# Reading a Nanobody Interface, One Variant at a Time

The target is the Fimbrial assembly protein from Pseudomonas.

Target sequence: MIKHCAAVALTVMTVLTGSLTWAAREEHTFEVSVAIPTLAFYVIPAESDWIHRPQRLNWNLSNSTLSSVRKNFDVRHDTSAIEARLEAAPFLSNGTPGDDIALRVSFNGVELSPDIAPRQVLSAQDAAVGKRVMLQIEPVKPDGGYRPGDYSGNVLLLFSARAPGE

Starting nanobody, numbered sequentially along the chain: QVQLQESGGGLVQPGGSLRLSCAASGSTSSIDAMGWYRQVPGKERELVATIFGDIIAIFADSARGRFTISRGNAKNTVYLQMNNLKPEDTAVYYCWSLSLSRGFPQTWGQGTQVTVSS

Computed backbone of the complex, before any changes:
Amino acid sequence: MIKHCAAVALTVMTVLTGSLTWAAREEHTFEVSVAIPTLAFYVIPAESDWIHRPQRLNWNLSNSTLSSVRKNFDVRHDTSAIEARLEAAPFLSNGTPGDDIALRVSFNGVELSPDIAPRQVLSAQDAAVGKRVMLQIEPVKPDGGYRPGDYSGNVLLLFSARAPGE
Amino acid sequence: QVQLQESGGGLVQPGGSLRLSCAASGSTSSIDAMGWYRQVPGKERELVATIFGDIIAIFADSARGRFTISRGNAKNTVYLQMNNLKPEDTAVYYCWSLSLSRGFPQTWGQGTQVTVSS
């Protein structure tokens, strides 16, 4: 893991071998620095501007379907596989209990549930390198189709590292 | 600039509960995540729990199932509810925040002591 920022100075060098010796151009010195957070475990959105706003699903009038939400995340853990579960069974409500729209939530292609036993979403090998993966939230069409109304709901994902040795 | 102020630490018996609070001030509109790390003397600071927006909560394995994390109504406050506390939870707990839009700068609080002992 990169823990430090470093200034790098580049010096003019002579590069050529063979028929002509030719130095690189005149010396250019520039400072390269970066501040990378030293985080042993993270799950962060690849684009951050959406995370503070309600996410909207689009109604497609031509085929009477409801779209899904897809968002990329950068995910890493220094040493362990990453697992996830849902805090609660996710759904959208319009205020009428029989009209609820269940949501299917997948992370890195793994469907999540509110079961207390979480599911592995990233192997230790992939987690150690870090990987960009997709969160997908999609509606489950109710029996009898969607009913009218203004729907809303919340989804909370809980991430943890897998206990070592197992 | 973001400043973080912790409160709610103290002495508690094993099996007890504590609720830590952290209030952010300053340039708080840029905060994407808040949370808690802890440090035992002689060891590195370690994750306890973090929350990004209202969608992603991350827990250390040692906190899973015992601790919950939430943000306050003003969104500049984060809470850690710690239940079923064990002597191993004794540490200084630091509030933490992150801004993704500013090249990932982290901000730390001054820490609050939690001691779990009989």

Nobody has measured binding here: the structures, and the effects described for each mutation, are all outputs of a structure prediction model.

## 1. I56Y

Q: The starting design is the first incumbent. Its I56, in CDR2, packs against target V43, F73, L157 and F159. What happens when this mutation puts a tyrosine there?

A: Predicted binding is much weaker, so the incumbent stays. The model no longer places Y56 with confidence, so there are no new contacts to read. A likely reason is that tyrosine is larger than isoleucine and carries a polar hydroxyl, which suits a wholly hydrophobic set of neighbors poorly.

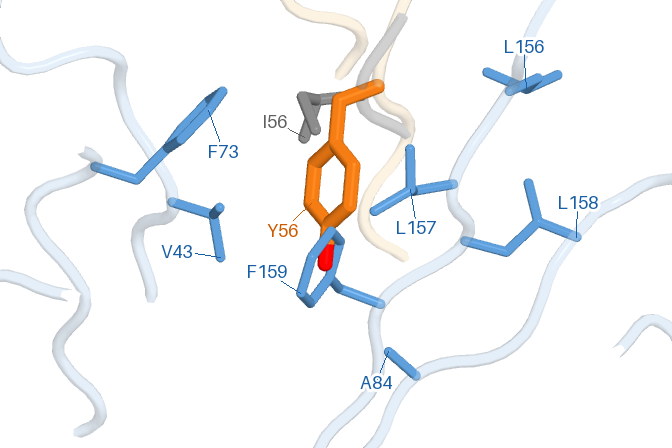
Close-up of I56Y, laid onto the earlier design's pose, with the old side chain in gray, the new one in orange and target residues including V43, F73, L157 and F159 in blue. Here and below, any dashes link polar atoms that lie close in one sampled model; the discussion ignores those that don't recur across predictions.

## 2. T28V and I58L

Q: Two mutations arrive together. T28, in CDR1, has no steady contact with the target. I58, in CDR2, packs on target F41, Y42 and V43. Do valine at 28 and leucine at 58 help or hurt?

A: The pair is expected to enhance affinity, and this variant becomes the incumbent. L58 keeps all three of the old contacts and adds target F159, while V28 still touches nothing steadily. The extra hydrophobic contact at 58 may contribute, but the two mutations are not separated, so neither can claim the gain.

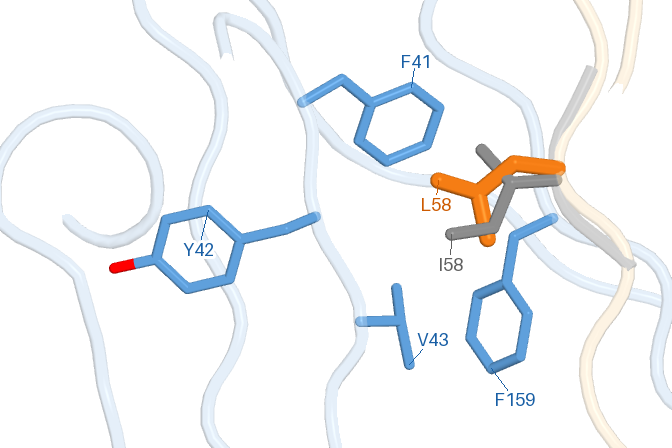
Close-up of I58L beside target F41, Y42, V43 and F159.

## 3. D32L

Q: In the new incumbent, D32 of CDR1 makes only slight contact with target H52. Would a leucine, greasy and uncharged, make better use of the spot?

A: It is a far poorer predicted binder, and the incumbent stands. L32 does find a hydrophobic partner in target P45, and elsewhere the binder's L100, R102 and F104 pick up contacts with target S48, S33 and A35. However, the binder's F52 loses its packing on target P45 and I51. Leucine also gives up the negative charge and polarity that aspartate offers near a histidine, which is probably part of the cost.

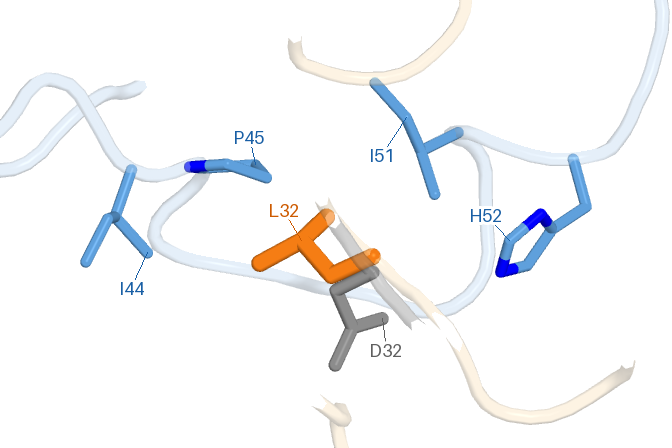
Close-up of D32L near target I44, P45, I51 and H52.

## 4. F52W

Q: F52, in CDR2, packs on target I44, P45 and I51. Tryptophan is also aromatic, but bigger. Does the added surface pay off?

A: Predicted binding is weaker, and the incumbent is kept. W52 holds on to target I44 only, losing P45 and I51. The binder's L100 gains target S48 and its F104 gains target P37 and I44, yet these do not make up the difference. The larger ring system perhaps fits less well in this space.

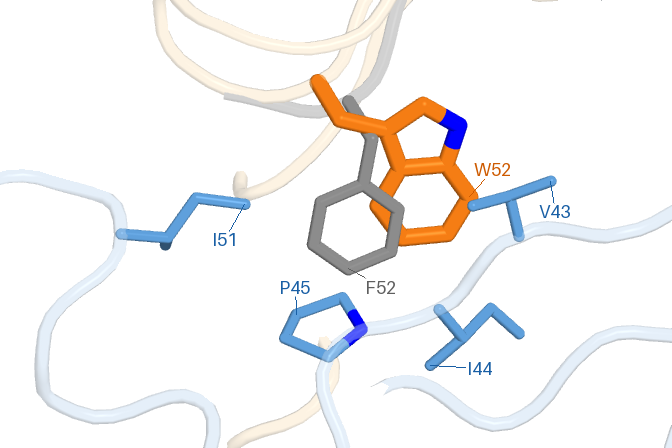
Close-up of F52W with target V43, I44, P45 and I51.

## 5. P105I

Q: P105 sits in CDR3 and packs on target A35. This mutation swaps the rigid proline for isoleucine. What follows?

A: Predicted binding is improved, and the variant takes over as the incumbent. Curiously, I105 itself has no steady contact with the target. The change shows up next door, where the binder's F104 now packs on target P37, L39 and I44. Replacing proline, which restricts the backbone, may let the loop settle differently, so the benefit could be indirect.

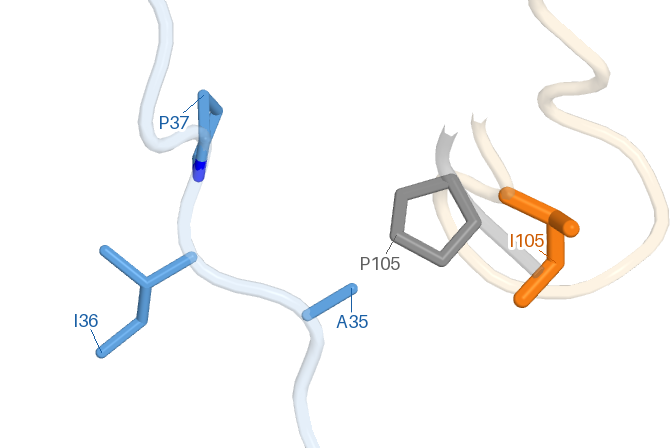
Close-up of P105I near target A35, I36 and P37.

## 6. D54L and F104I

Q: D54, in CDR2, lies lightly against target V155 and L156. F104, in CDR3, packs on target P37, L39 and I44. Both become aliphatic, to leucine and isoleucine. Which way does the balance tip?

A: Neither way: predicted binding is essentially unchanged, and the incumbent remains. L54 touches the same two target residues just as lightly. I104 loses the packing of F104 and only grazes target A35 and I36. The binder's W96 and L100 also let go of target L39 and I44 respectively, while its I56 gains target L157. One mutation may offset the other, but the pair cannot show that.

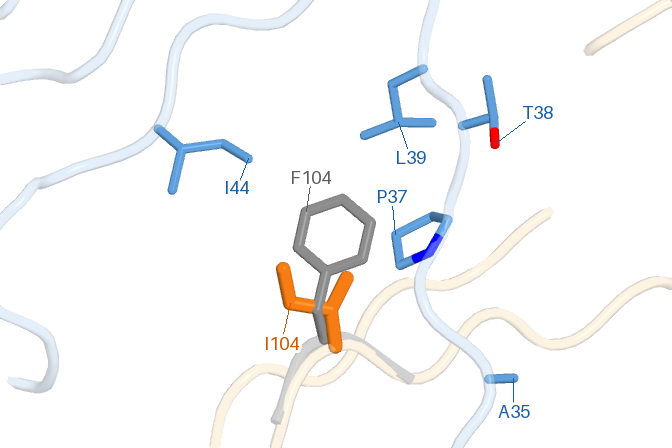
Close-up of F104I with target A35, P37, T38, L39 and I44.

## 7. D32S and L100R

Q: D32 now hydrogen-bonds to target H52, and L100 of CDR3 packs on target I44. Serine keeps some polarity at 32, and arginine brings a long, positively charged chain to 100. Is that a fair exchange?

A: The double mutation is expected to reduce affinity greatly, and the incumbent holds. S32 no longer hydrogen-bonds to H52, only brushing it. R100 gains a hydrogen bond to target S48 but gives up the hydrophobic packing on I44, and the binder's F104 loses target L39. A new polar bond seems not to repay these losses, though the share owed to each mutation is unknown.

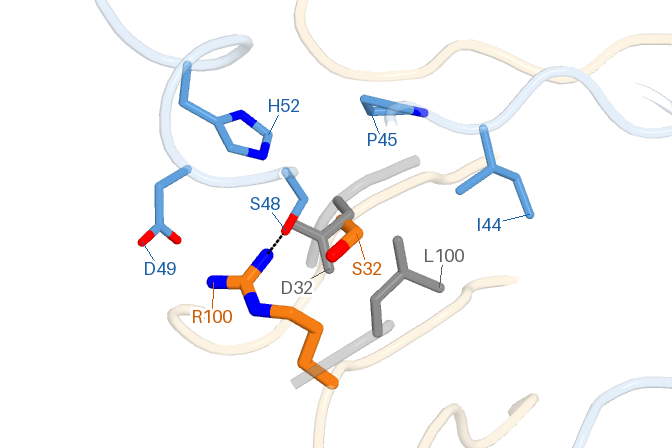
Close-up of L100R and D32S near target I44, P45, S48, D49 and H52.

## 8. I51D

Q: I51, in CDR2, makes only marginal contact with target L156. With so little at stake, can the position accept an aspartate?

A: The mutation is predicted to be deleterious, and the incumbent stays in place. D51 has no steady contact with the target. A negative charge is a poor match for a leucine neighbor, which may explain some of the loss, although the original contact was so small that the contacts alone do not account for it fully.

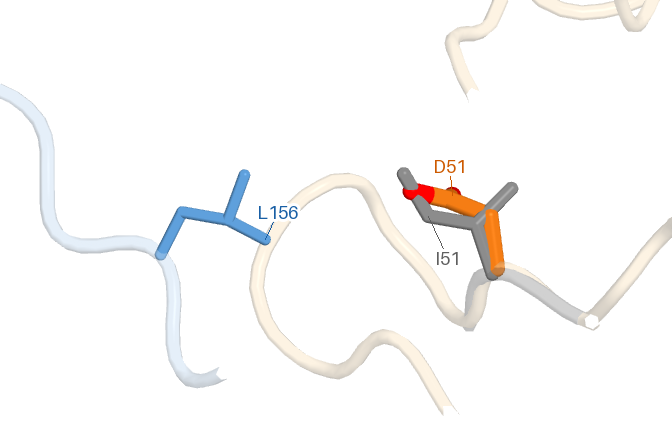
Close-up of I51D beside target L156.

## 9. I51F and Q106I

Q: Here I51, still only skimming target L156, becomes phenylalanine, while Q106 of CDR3, which hydrogen-bonds to target T38, becomes isoleucine. Does more hydrophobic surface help?

A: This is a much poorer predicted binder, so the incumbent is unchanged. Neither F51 nor I106 is placed confidently. Isoleucine's side chain cannot form the hydrogen bond that glutamine's can, which is one plausible cost, but the extra bulk at 51 could matter just as much.

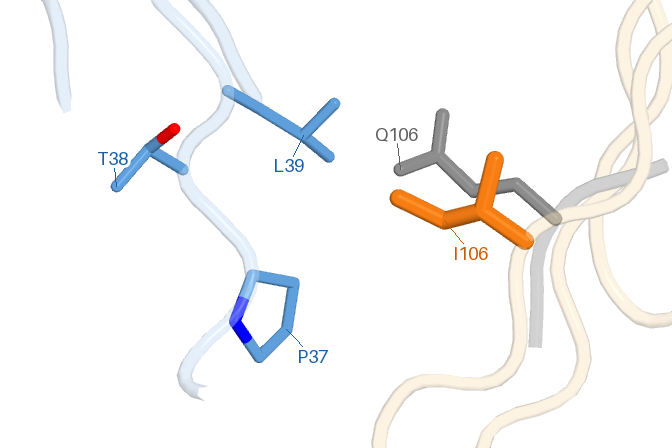
Close-up of Q106I with target P37, T38 and L39.

## 10. L58T

Q: L58 packs on target F41, Y42, V43 and F159. Threonine is smaller and partly polar. How much does the position depend on leucine?

A: Predicted binding is reduced, and the incumbent carries on. T58 keeps target F41 and F159 but loses Y42 and V43. Other binder residues gain contacts, I56 with target L157, D61 with A163 and L100 with P45, while I55 loses I51. The likeliest reason is the lost hydrophobic surface at 58 itself.

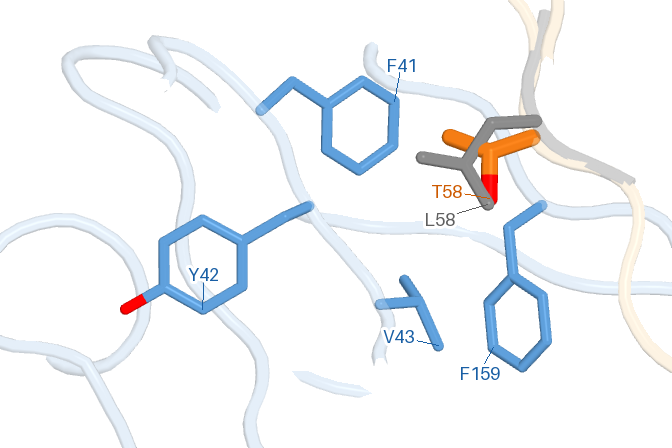
Close-up of L58T with target F41, Y42, V43 and F159.

## 11. F52L

Q: Back to position 52, where F52 packs on target I44, P45 and I51. Leucine is hydrophobic too, but smaller and not aromatic. What does it do?

A: It is a better predicted binder and becomes the incumbent. L52 keeps target P45 and I51 and drops I44. Nearby, the backbone of the binder's I31 gains a hydrogen bond to target H52, and L100 packs on P45, while W96 loses L39. A compact hydrophobic side chain may simply suit this space better than a large ring.

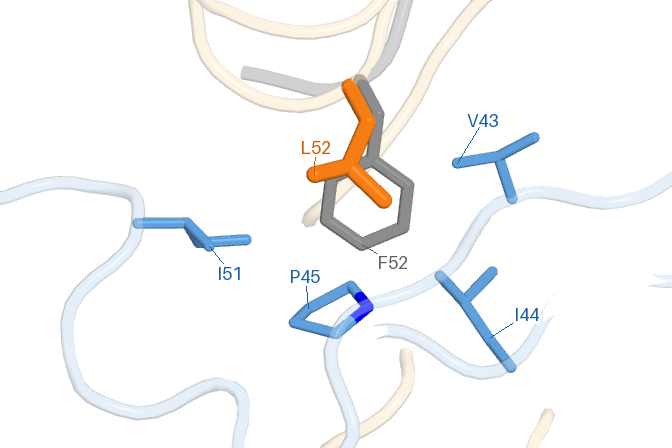
Close-up of F52L with target V43, I44, P45 and I51.

## 12. A57Y and L98M

Q: A57, in CDR2, pairs with target L157 and F159 through backbone hydrogen bonds. L98, in CDR3, comes only marginally near target I44. What do tyrosine at 57 and methionine at 98 change?

A: Predicted binding is far weaker, and the incumbent stays. Y57 keeps the backbone pairing and even packs on target L156 and L158, and M98 sits much as L98 did. Yet the I31 backbone bond to target H52 disappears, and the binder's I56 loses V43, while W96 regains L39. Tyrosine's bulk may disturb its surroundings, though the pair leaves this unproven.

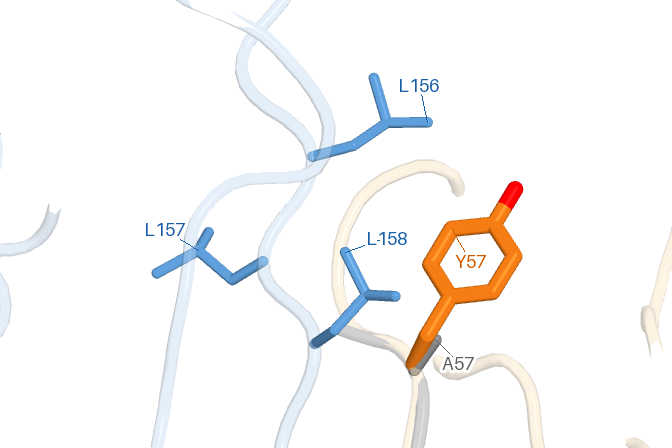
Close-up of A57Y with target L156, L157 and L158.

## 13. I56M and L58V

Q: I56 packs on target V43, F73 and F159, and L58 on F41, Y42, V43 and F159. Methionine and valine are both hydrophobic. Are such gentle swaps tolerated?

A: Together they are predicted to be strongly deleterious, and the incumbent is retained. M56 keeps all its partners, V58 loses only target Y42, and the binder's R64 gains S160. These contacts do not explain so large a drop. Subtle differences in shape are possible, but that is a guess.

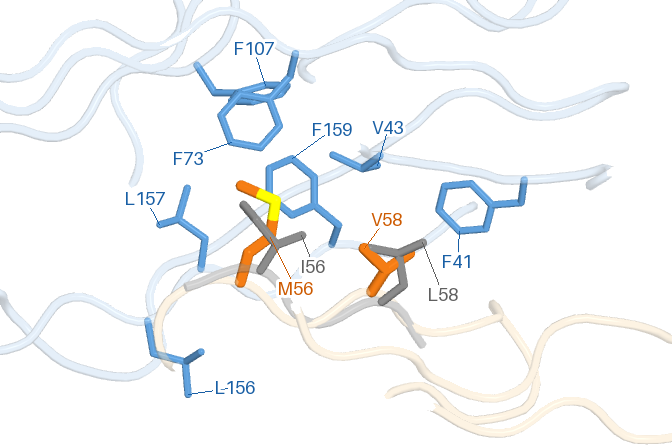
Close-up of I56M and L58V among target residues including F41, V43, F73 and F159.

## 14. D32L and I55S

Q: D32 packs on target I51 and hydrogen-bonds to H52. I55, in CDR2, packs on target W50 and shares a backbone hydrogen bond with L157. What if 32 turns hydrophobic and 55 turns small and polar?

A: Affinity is expected to fall sharply, and the incumbent survives. Neither new residue has a confident position. D32L alone was already very costly in an earlier incumbent, so it probably contributes here. Serine also offers little hydrophobic surface to W50, but its own effect is not isolated.

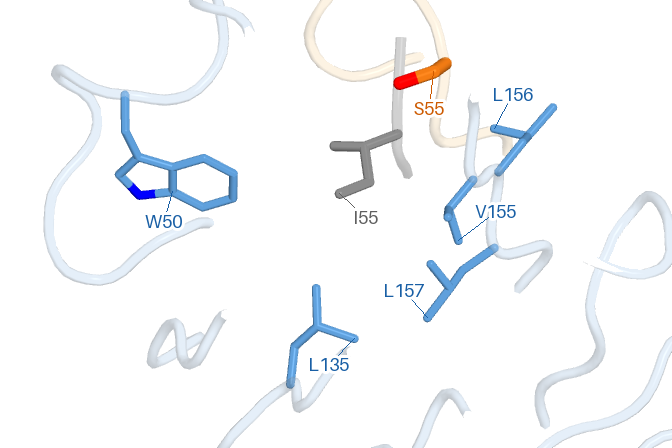
Close-up of I55S, laid onto the earlier design's pose, with target residues including W50, V155, L156 and L157.

## 15. L52D and I55V

Q: L52 packs on target P45 and I51, and I55 on W50, with its backbone bond to L157. One mutation introduces a charge, and the other trims a hydrophobic side chain slightly. What is the result?

A: The variant is a much poorer predicted binder, and the incumbent keeps its place. Neither D52 nor V55 is placed with confidence. Aspartate's charge is a poor match for the proline and isoleucine that L52 packs against, making it the likelier culprit, but the smaller change at 55 cannot be cleared.

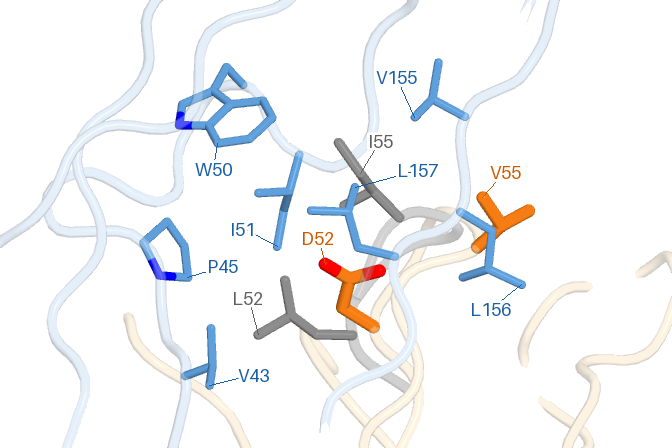
Close-up of L52D and I55V, laid onto the earlier design's pose, with target residues including P45, W50, I51 and L157.

## The final design

The last incumbent is the overall best. It carries T28V, F52L, I58L and P105I, and its predicted binding is far stronger than that of the starting design.

Final sequence: QVQLQESGGGLVQPGGSLRLSCAASGSVSSIDAMGWYRQVPGKERELVATILGDIIALFADSARGRFTISRGNAKNTVYLQMNNLKPEDTAVYYCWSLSLSRGFIQTWGQGTQVTVSS

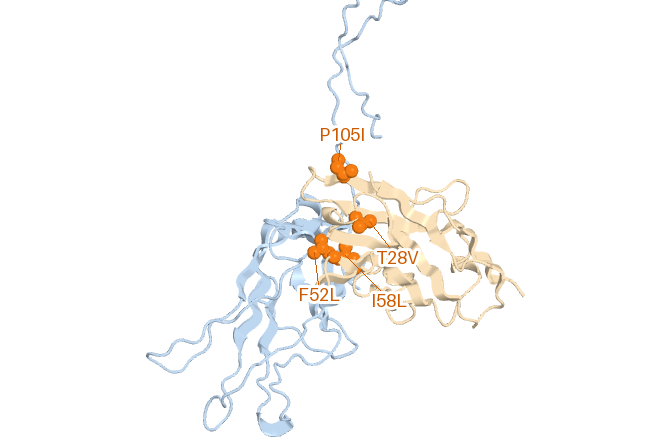
The whole final complex, with the target in pale blue, the binder in pale orange and the side chains that differ from the start as orange spheres.

## What this target wants from a binder

The predictions favor a hydrophobic CDR2 laid along the target's F41–P45 and L157–F159 strands, held partly by backbone hydrogen bonds from I55, A57 and F59. At 56, isoleucine is preferred: tyrosine is very costly, and methionine fails in company with L58V. At 58, leucine serves well and threonine is worse. At 52, a compact hydrophobic residue is favored, with leucine ahead of phenylalanine and phenylalanine ahead of tryptophan.

In CDR1, the predictions favor keeping D32 near target H52, since leucine there is very costly. In CDR3, isoleucine at 105 helps without steady contact of its own. L100 and F104 add hydrophobic packing, but F104I, paired with D54L, makes no overall difference, so that phenylalanine may not be essential.

What to avoid, on these predictions, is charge in CDR2. I51D is harmful alone, and L52D is part of a very poor pair. Large side chains also deserve caution at 52 and 56, and perhaps at 57, where tyrosine was tried only alongside L98M.